# Mutating a minibinder against a Microvirga DUF2267 protein

The starting design was a 65-residue minibinder that laid its first two helices against a DUF2267 domain-containing protein from Microvirga. All structures and effects described here are computed expectations, and real binding may differ.

Target sequence: MLNDRLRDFIDSVAETGRVSDADVTKLQEDILKGGIASRIEVESLLALDRAVEAAESWGRVLTKLVVDFIVWNRAPQGAVSGDDALWLSTVLEISGPSPNAMNIAYGILDAAGHVDVALLDFIMRGRQQARLSQMAA

Starting binder sequence: MSDEEARAYQDEMVELLKELRKNDYSEETTEAVYAKLEEAIAGIERSGASGVRESLEQAIELLSQ

This is the structural model for those sequences.
Amino acid sequence: MLNDRLRDFIDSVAETGRVSDADVTKLQEDILKGGIASRIEVESLLALDRAVEAAESWGRVLTKLVVDFIVWNRAPQGAVSGDDALWLSTVLEISGPSPNAMNIAYGILDAAGHVDVALLDFIMRGRQQARLSQMAA
Amino acid sequence: MSDEEARAYQDEMVELLKELRKNDYSEETTEAVYAKLEEAIAGIERSGASGVRESLEQAIELLSQ
């Protein structure tokens, strides 16, 4: 079950179709001041990312919130286990890896000492997909 | 391949990817290293140790050029 304040935020932003810099500040500094608390909150924010246009600060803050959750707010700290890596790679790959999904994966790579192969494989596939799309353009 | 070996290879790959991200390598070098890492991932996923060490050593060599 989502935090009621987070649910209200997501519904409001989804209705307007856009996340402003002010919305991002409210999310980071008030609604999620303690950080993301669950997988369902990650899933909901990534679904929002796929559905709306966003100000520049959204990608940076979304990345920080997810990286903190997966690397630091779960045991063992500093590592991404196989179970978490499989779950997160599945969620990040929904509708193909977005720029924010790749930034999250790279942020995890920068922060963690250990990352299970499932997430490393996601990084390789997503990078190749982005590179091929650029070549075709 | 043991869990301990697989973890060691994964940790080495993480460090190589961090190196790639921290430094401004040419596109040619970057692509060659990613190809070796993809080979290493495939080896780890098949639980076969053969070739993983070699792929990672080749990736390290490419970054030394």

Residues numbered above 100 belong to the target, and all others to the binder. Helix 1 ran along the target loop from Ala112 to Asp116 and reached Leu109, Asp110 and Tyr106. Helix 2 followed the target helix from Val117 to Arg131. Each trial mutated the best design so far, called the template, and was compared with it.

## The helical face and the binder's loops

L17Y+E38Y probably impaired binding severely. On helix 1, Leu17 had touched Leu109 and Met124, whereas tyrosine kept Leu109 and traded Met124 for Leu120. On helix 2, Tyr38 met Met124 just as glutamate had. A large ring with a polar tip may fit poorly in the nonpolar patch around position 17, though either mutation could have been responsible.

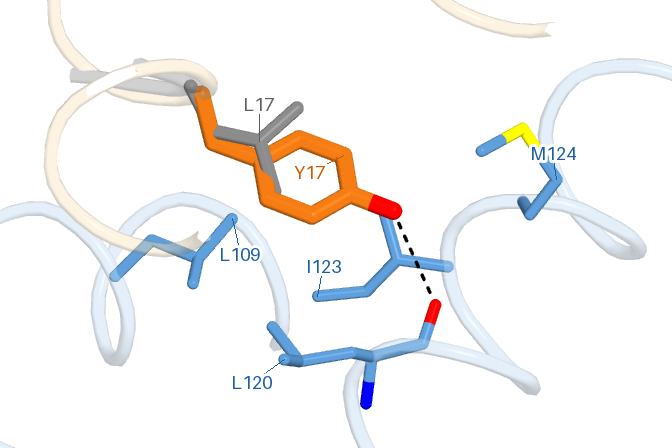
L17Y beside Leu109, Leu120, Ile123 and Met124, with the old side chain gray, the new one orange and target residues blue, as in the other close-ups. Here and below, any dashes link polar atoms that lie close in one sampled model; a bond that most other predictions lack is treated as absent in the text.

S26P+S47G raised the predicted affinity, and this design became the template. Both positions lay in binder loops and had no lasting contact with the target before or after, so contacts did not explain the gain. Proline restricts a backbone and glycine permits unusual turns, which may have suited the loops flanking helix 2.

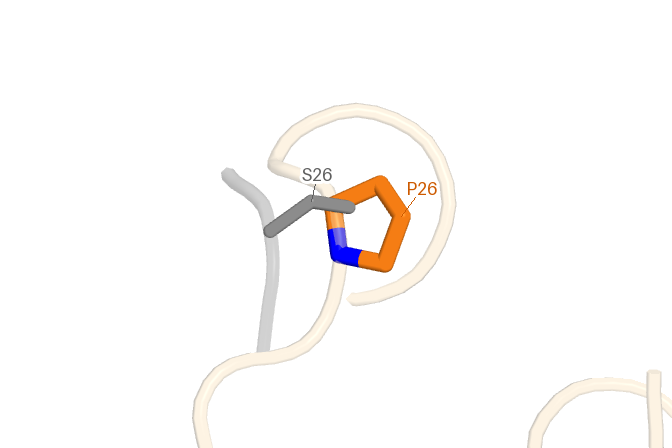
S26P, with no target residue near enough to be drawn.

## The charged rim and the nonpolar center

R21I+E31V made the binder grip the target far worse in the model. Arg21 on helix 1 had formed a salt bridge with Asp110, and Glu31 on helix 2 had paired with Arg127 and Arg131. Ile21 rested against Tyr106 and Arg127, while Val31 only grazed Gln128. Lys18 also lost its hold on Asp110 and Ala112. Nonpolar side chains apparently could not stand in for these complementary charges.

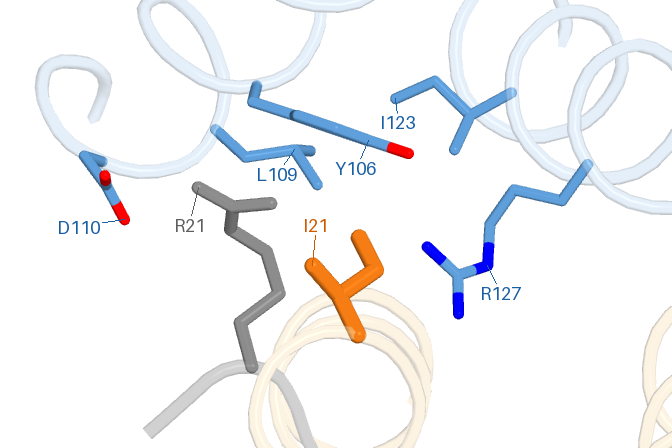
R21I with the target's Tyr106, Leu109, Asp110, Ile123 and Arg127.

K18Q+E45D was a probable impairment. Lys18 had lain against Asp110 and hydrogen-bonded to the Ala112 backbone. Glutamine bonded to the backbone of both Leu109 and Ala112, but gave up the positive charge and the Asp110 contact. Near the end of helix 2, the shorter Asp45 scarcely reached Val117, which Glu45 had covered. The added hydrogen bonding seemingly did not repay these losses.

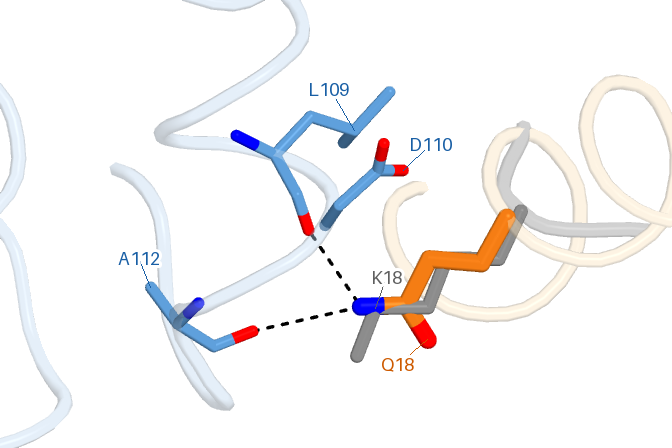
K18Q next to the target's Leu109, Asp110 and Ala112.

V14Y+I41K probably weakened binding drastically, and the model could no longer place the binder reliably. Val14 had nestled among Leu109, Val115 and Leu120, while Ile41 had touched Val117, Leu120, Asp121 and Met124. Forcing a bulky ring and a charge into this largely nonpolar center was a plausible cause, but there were no trustworthy new contacts to examine.

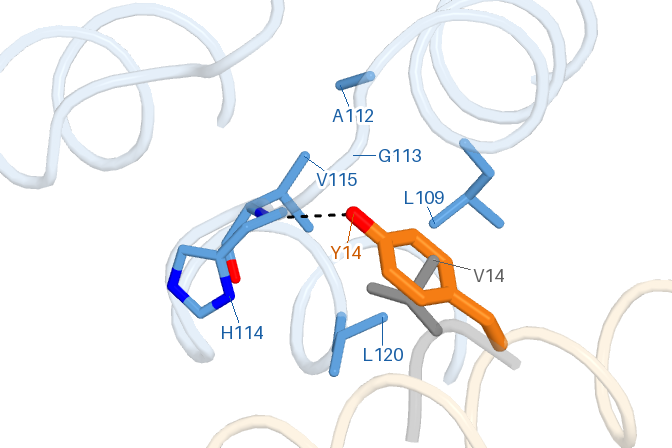
V14Y amid the target's Leu109, Leu120 and loop residues Ala112 to Val115.

E38W+I44W lowered the expected affinity. Trp38 reached beyond Met124 to Arg125 and Gln128, and Trp44 touched Val117 as isoleucine had. Elsewhere, Leu17 lost Met124, Ile41 lost Val117, and the hydrogen bond from Gln10 moved from His114 to the Val117 backbone. The large rings may have gained surface at the edge by disturbing the center.

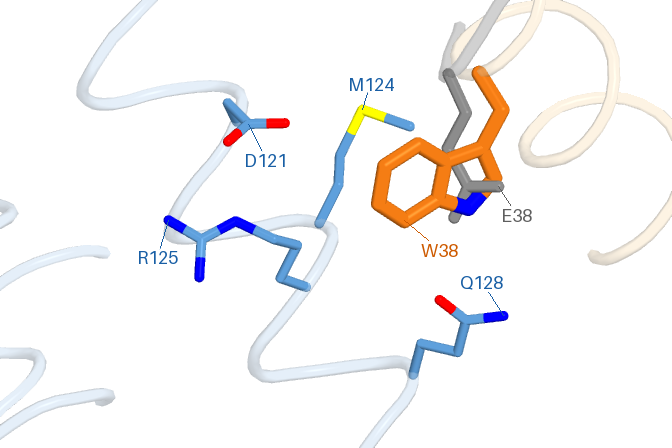
E38W with the target's Asp121, Met124, Arg125 and Gln128.

V14F+I41V left the binder predicted to bind far worse. Phe14 kept Leu109 and Val115 and extended to Ala112 and Gly113, but lost Leu120, as did the smaller Val41. Lys18 let go of Asp110 and Ala112, and Gln10 no longer bonded to His114. Together with the tyrosine trial, this suggested that an aromatic ring at position 14 crowds the target loop.

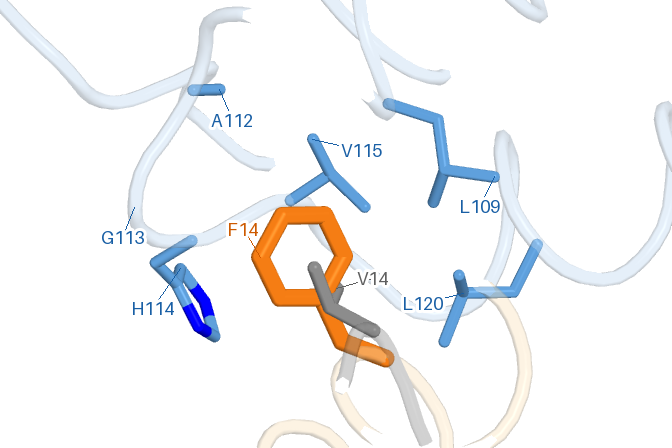
V14F against the target's Leu109, Leu120 and the loop from Ala112 to Val115.

## Along the target helix from Val117

Q10E+E45M was probably a wash, and the template was kept. Like glutamine, Glu10 on helix 1 bonded to His114 and touched Asp116 and Val117. It added a hydrogen bond to the Val117 backbone but brought a negative charge close to Asp116. Met45 removed a similar repulsion at Asp121 while lying against that residue and Val117. The gains and costs may have canceled.

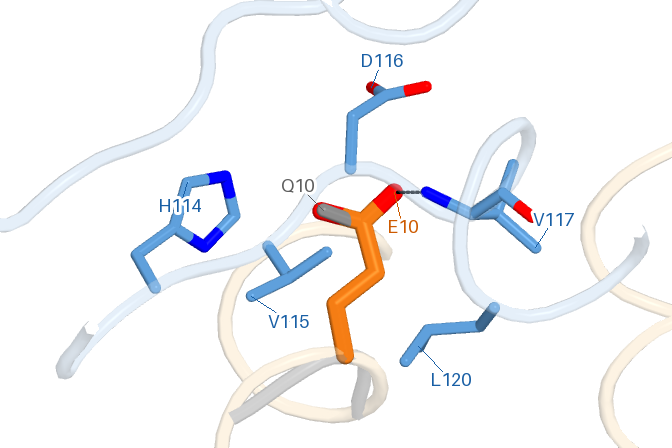
Q10E beside the target's His114, Val115, Asp116, Val117 and Leu120.

E38R+I41V probably made little difference to binding, so neither mutation was retained. Arg38 touched Met124 as glutamate had, despite the reversed charge. Val41 kept Val117 and Asp121 but fell short of Leu120 and Met124. Unless opposing effects masked each other, position 38 did not need an acid and position 41 could accept a smaller branched side chain.

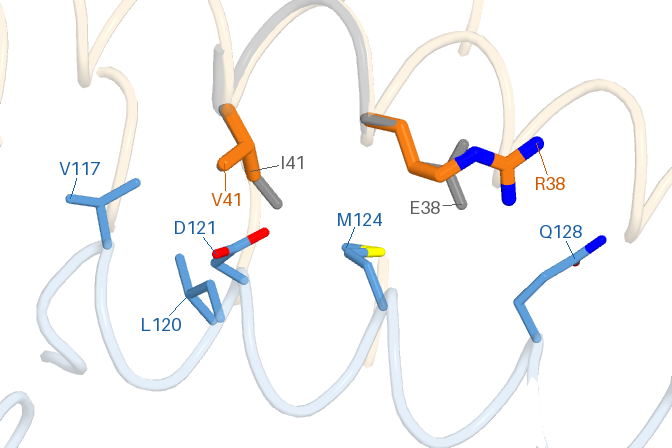
I41V and E38R facing the target's Val117, Leu120, Asp121, Met124 and Gln128.

Y34W+I41V raised the computed affinity, and both mutations joined Pro26 and Gly47 in the template. On helix 2, Trp34 kept tyrosine's contacts with Met124 and Arg127 and added Ile123. This time Val41 preserved all of isoleucine's partners, and Gln10 gained Leu120. The broader ring plausibly covered more nonpolar surface, but it was never tested without Val41, so the credit belonged to the pair.

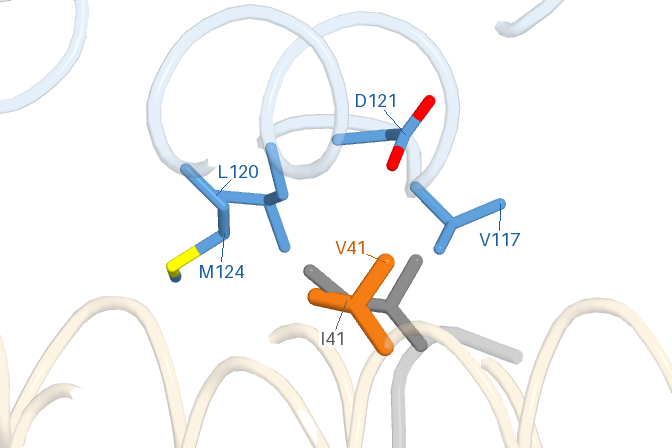
I41V with the target's Val117, Leu120, Asp121 and Met124.

## Around Asp110, Asp121 and Arg127

K18R+E45R made the binder hold the target less well in the prediction. Arg18 kept lysine's contacts and added hydrogen bonds to the backbone of Leu109 and Asp110. Arg45 turned the repulsion with Asp121 into a salt bridge while still touching Val117. Both changes looked chemically favorable, and the contacts did not account for the decline.

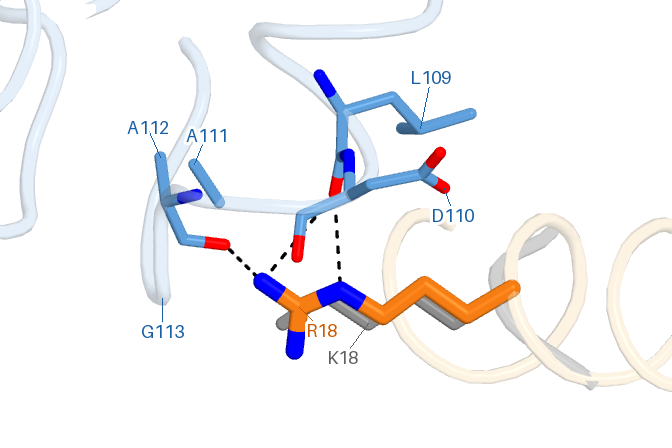
K18R alongside target residues Leu109 to Gly113.

R21V+E45Y brought a probable severe impairment. Val21 still touched Tyr106 but could not form a salt bridge with Asp110, and Tyr45 kept Val117 while losing Asp121. The binder's Lys22 paired with Asp110 instead, and Lys18 lost its bond to the Ala112 backbone. A neighboring positive charge was apparently not enough to replace Arg21, although Tyr45 may also have contributed.

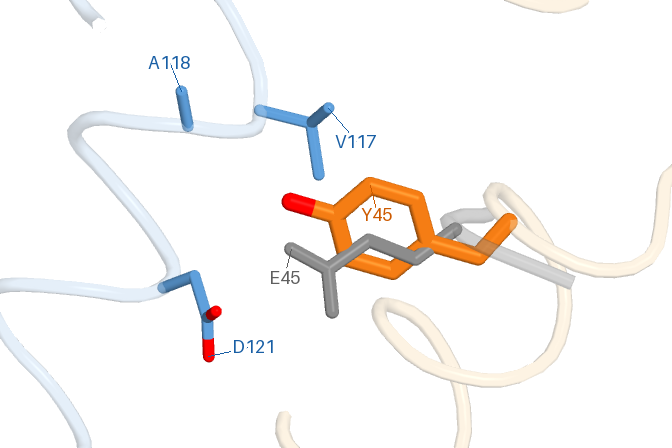
E45Y near the target's Val117, Ala118 and Asp121.

R21N+E31Q probably cost a great deal of affinity. Asn21 only brushed Tyr106 and Leu109, Gln31 hardly reached Arg127 and Arg131, and the salt bridges at both positions disappeared. Since these polar replacements fared badly, as the nonpolar ones had, the likely requirement was charge on a side chain long enough to reach its partner.

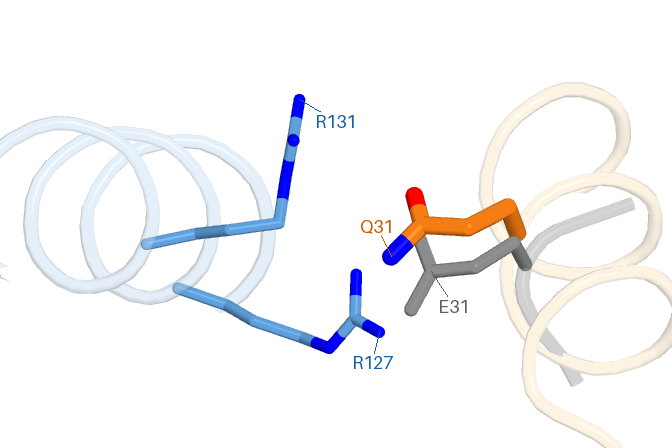
E31Q opposite the target's Arg127 and Arg131.

## The His114 loop and the flanking helices

Q10K+R21S sharply lowered the modeled affinity, and the binder shifted on the target. Lys10 left His114 and Asp116 to form a salt bridge with Asp121. Ser21 lost arginine's salt bridge and made only glancing contact with Leu109 and Asp110. Arg7 and Asp11 also left His114, with Arg7 now pairing with Asp116. The new charge pairs seemed a poor exchange for the original anchors along helix 1.

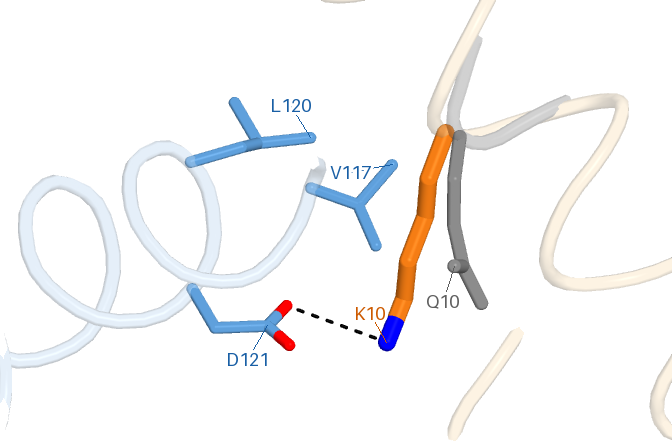
Q10K with the target's Val117, Leu120 and Asp121, showing the old binder laid onto the new pose.

E31Q+I44R was predicted to make binding far worse, and no dependable binding position emerged. Gln31 removed the charge that had paired with Arg127 and Arg131, while Arg44 put a charge where isoleucine had met the nonpolar Val117. Either change could have loosened helix 2, but the uncertain structure could not show how.

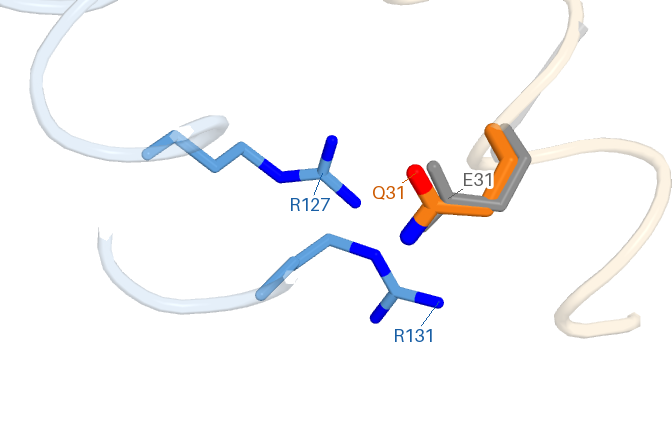
E31Q with the target's Arg127 and Arg131, showing the variant laid onto the earlier design's pose.

R7Q+K18E was a probable large setback. Early in helix 1, Gln7 kept arginine's contact with His114 and added a bond to the Val115 backbone. Glu18, however, lost lysine's bond to Ala112 and set a negative charge beside Asp110. Val14 also lost Val115, and Glu27 lost a salt bridge with Arg131. Repulsion from Asp110 was the likeliest explanation, though it was not isolated.

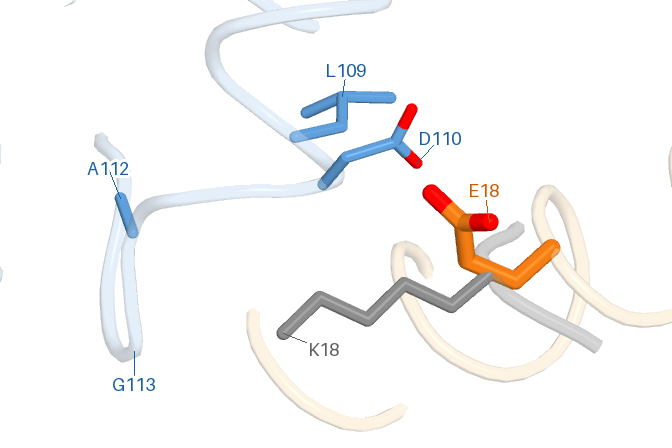
K18E near the target's Leu109, Asp110, Ala112 and Gly113.

I44V+E45R probably left binding about unchanged, and the template stayed as it was. Val44 still touched Val117, and Arg45 again replaced repulsion with a salt bridge to Asp121, without an evident net benefit. This hinted that Arg18 had been the costlier partner in K18R+E45R.

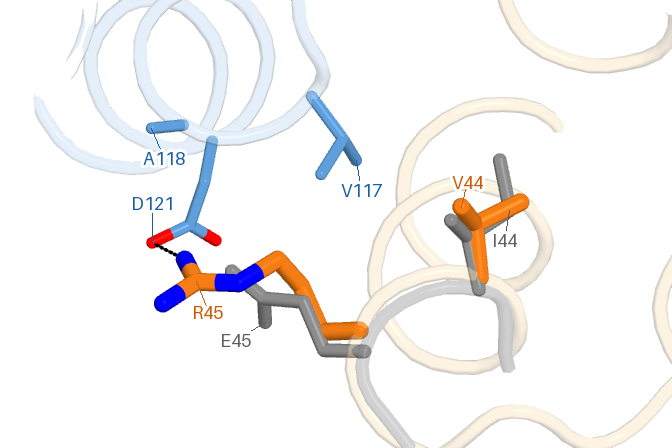
E45R and I44V beside the target's Val117, Ala118 and Asp121.

## The whole interface

The best design carried S26P+S47G+Y34W+I41V. It was predicted to bind far better than the starting design, with a confidently modeled interface.

Final binder sequence: MSDEEARAYQDEMVELLKELRKNDYPEETTEAVWAKLEEAVAGIERGGASGVRESLEQAIELLSQ

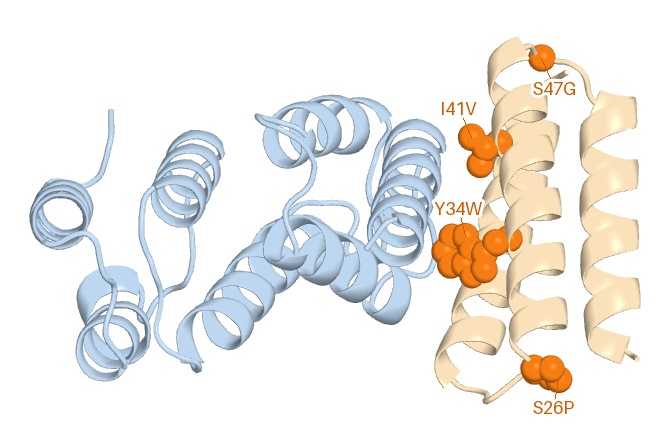
The final complex, with the target pale blue, the binder pale orange and the side chains that differ from the start shown as orange spheres.

The predictions favored a snug nonpolar center over the target's Leu109, Val115, Val117, Leu120 and Met124. Aliphatic side chains suited it: Val14, Leu17, and valine or isoleucine at positions 41 and 44. Trp34, spanning Ile123, Met124 and Arg127, was favored together with Val41. Away from the interface, Pro26 and Gly47 were favored as a pair.

Around that center, the predictions favored Arg21 facing Asp110, Glu31 facing Arg127 and Arg131, and Lys18 reaching the Ala112 backbone. Every design that replaced one of these fared worse, though always with another mutation alongside. Glutamine or glutamate at position 10 maintained the hydrogen bond to His114, while positions 38 and 45 appeared more tolerant, even of reversed charge.

The changes to avoid, as far as these paired mutations could show, were aromatic rings at positions 14, 17, 38 and 44, positive charges at 10, 41 and 44, and an acid facing Asp110. Added hydrogen bonds or salt bridges did not by themselves signal better predicted binding, especially when established contacts were lost.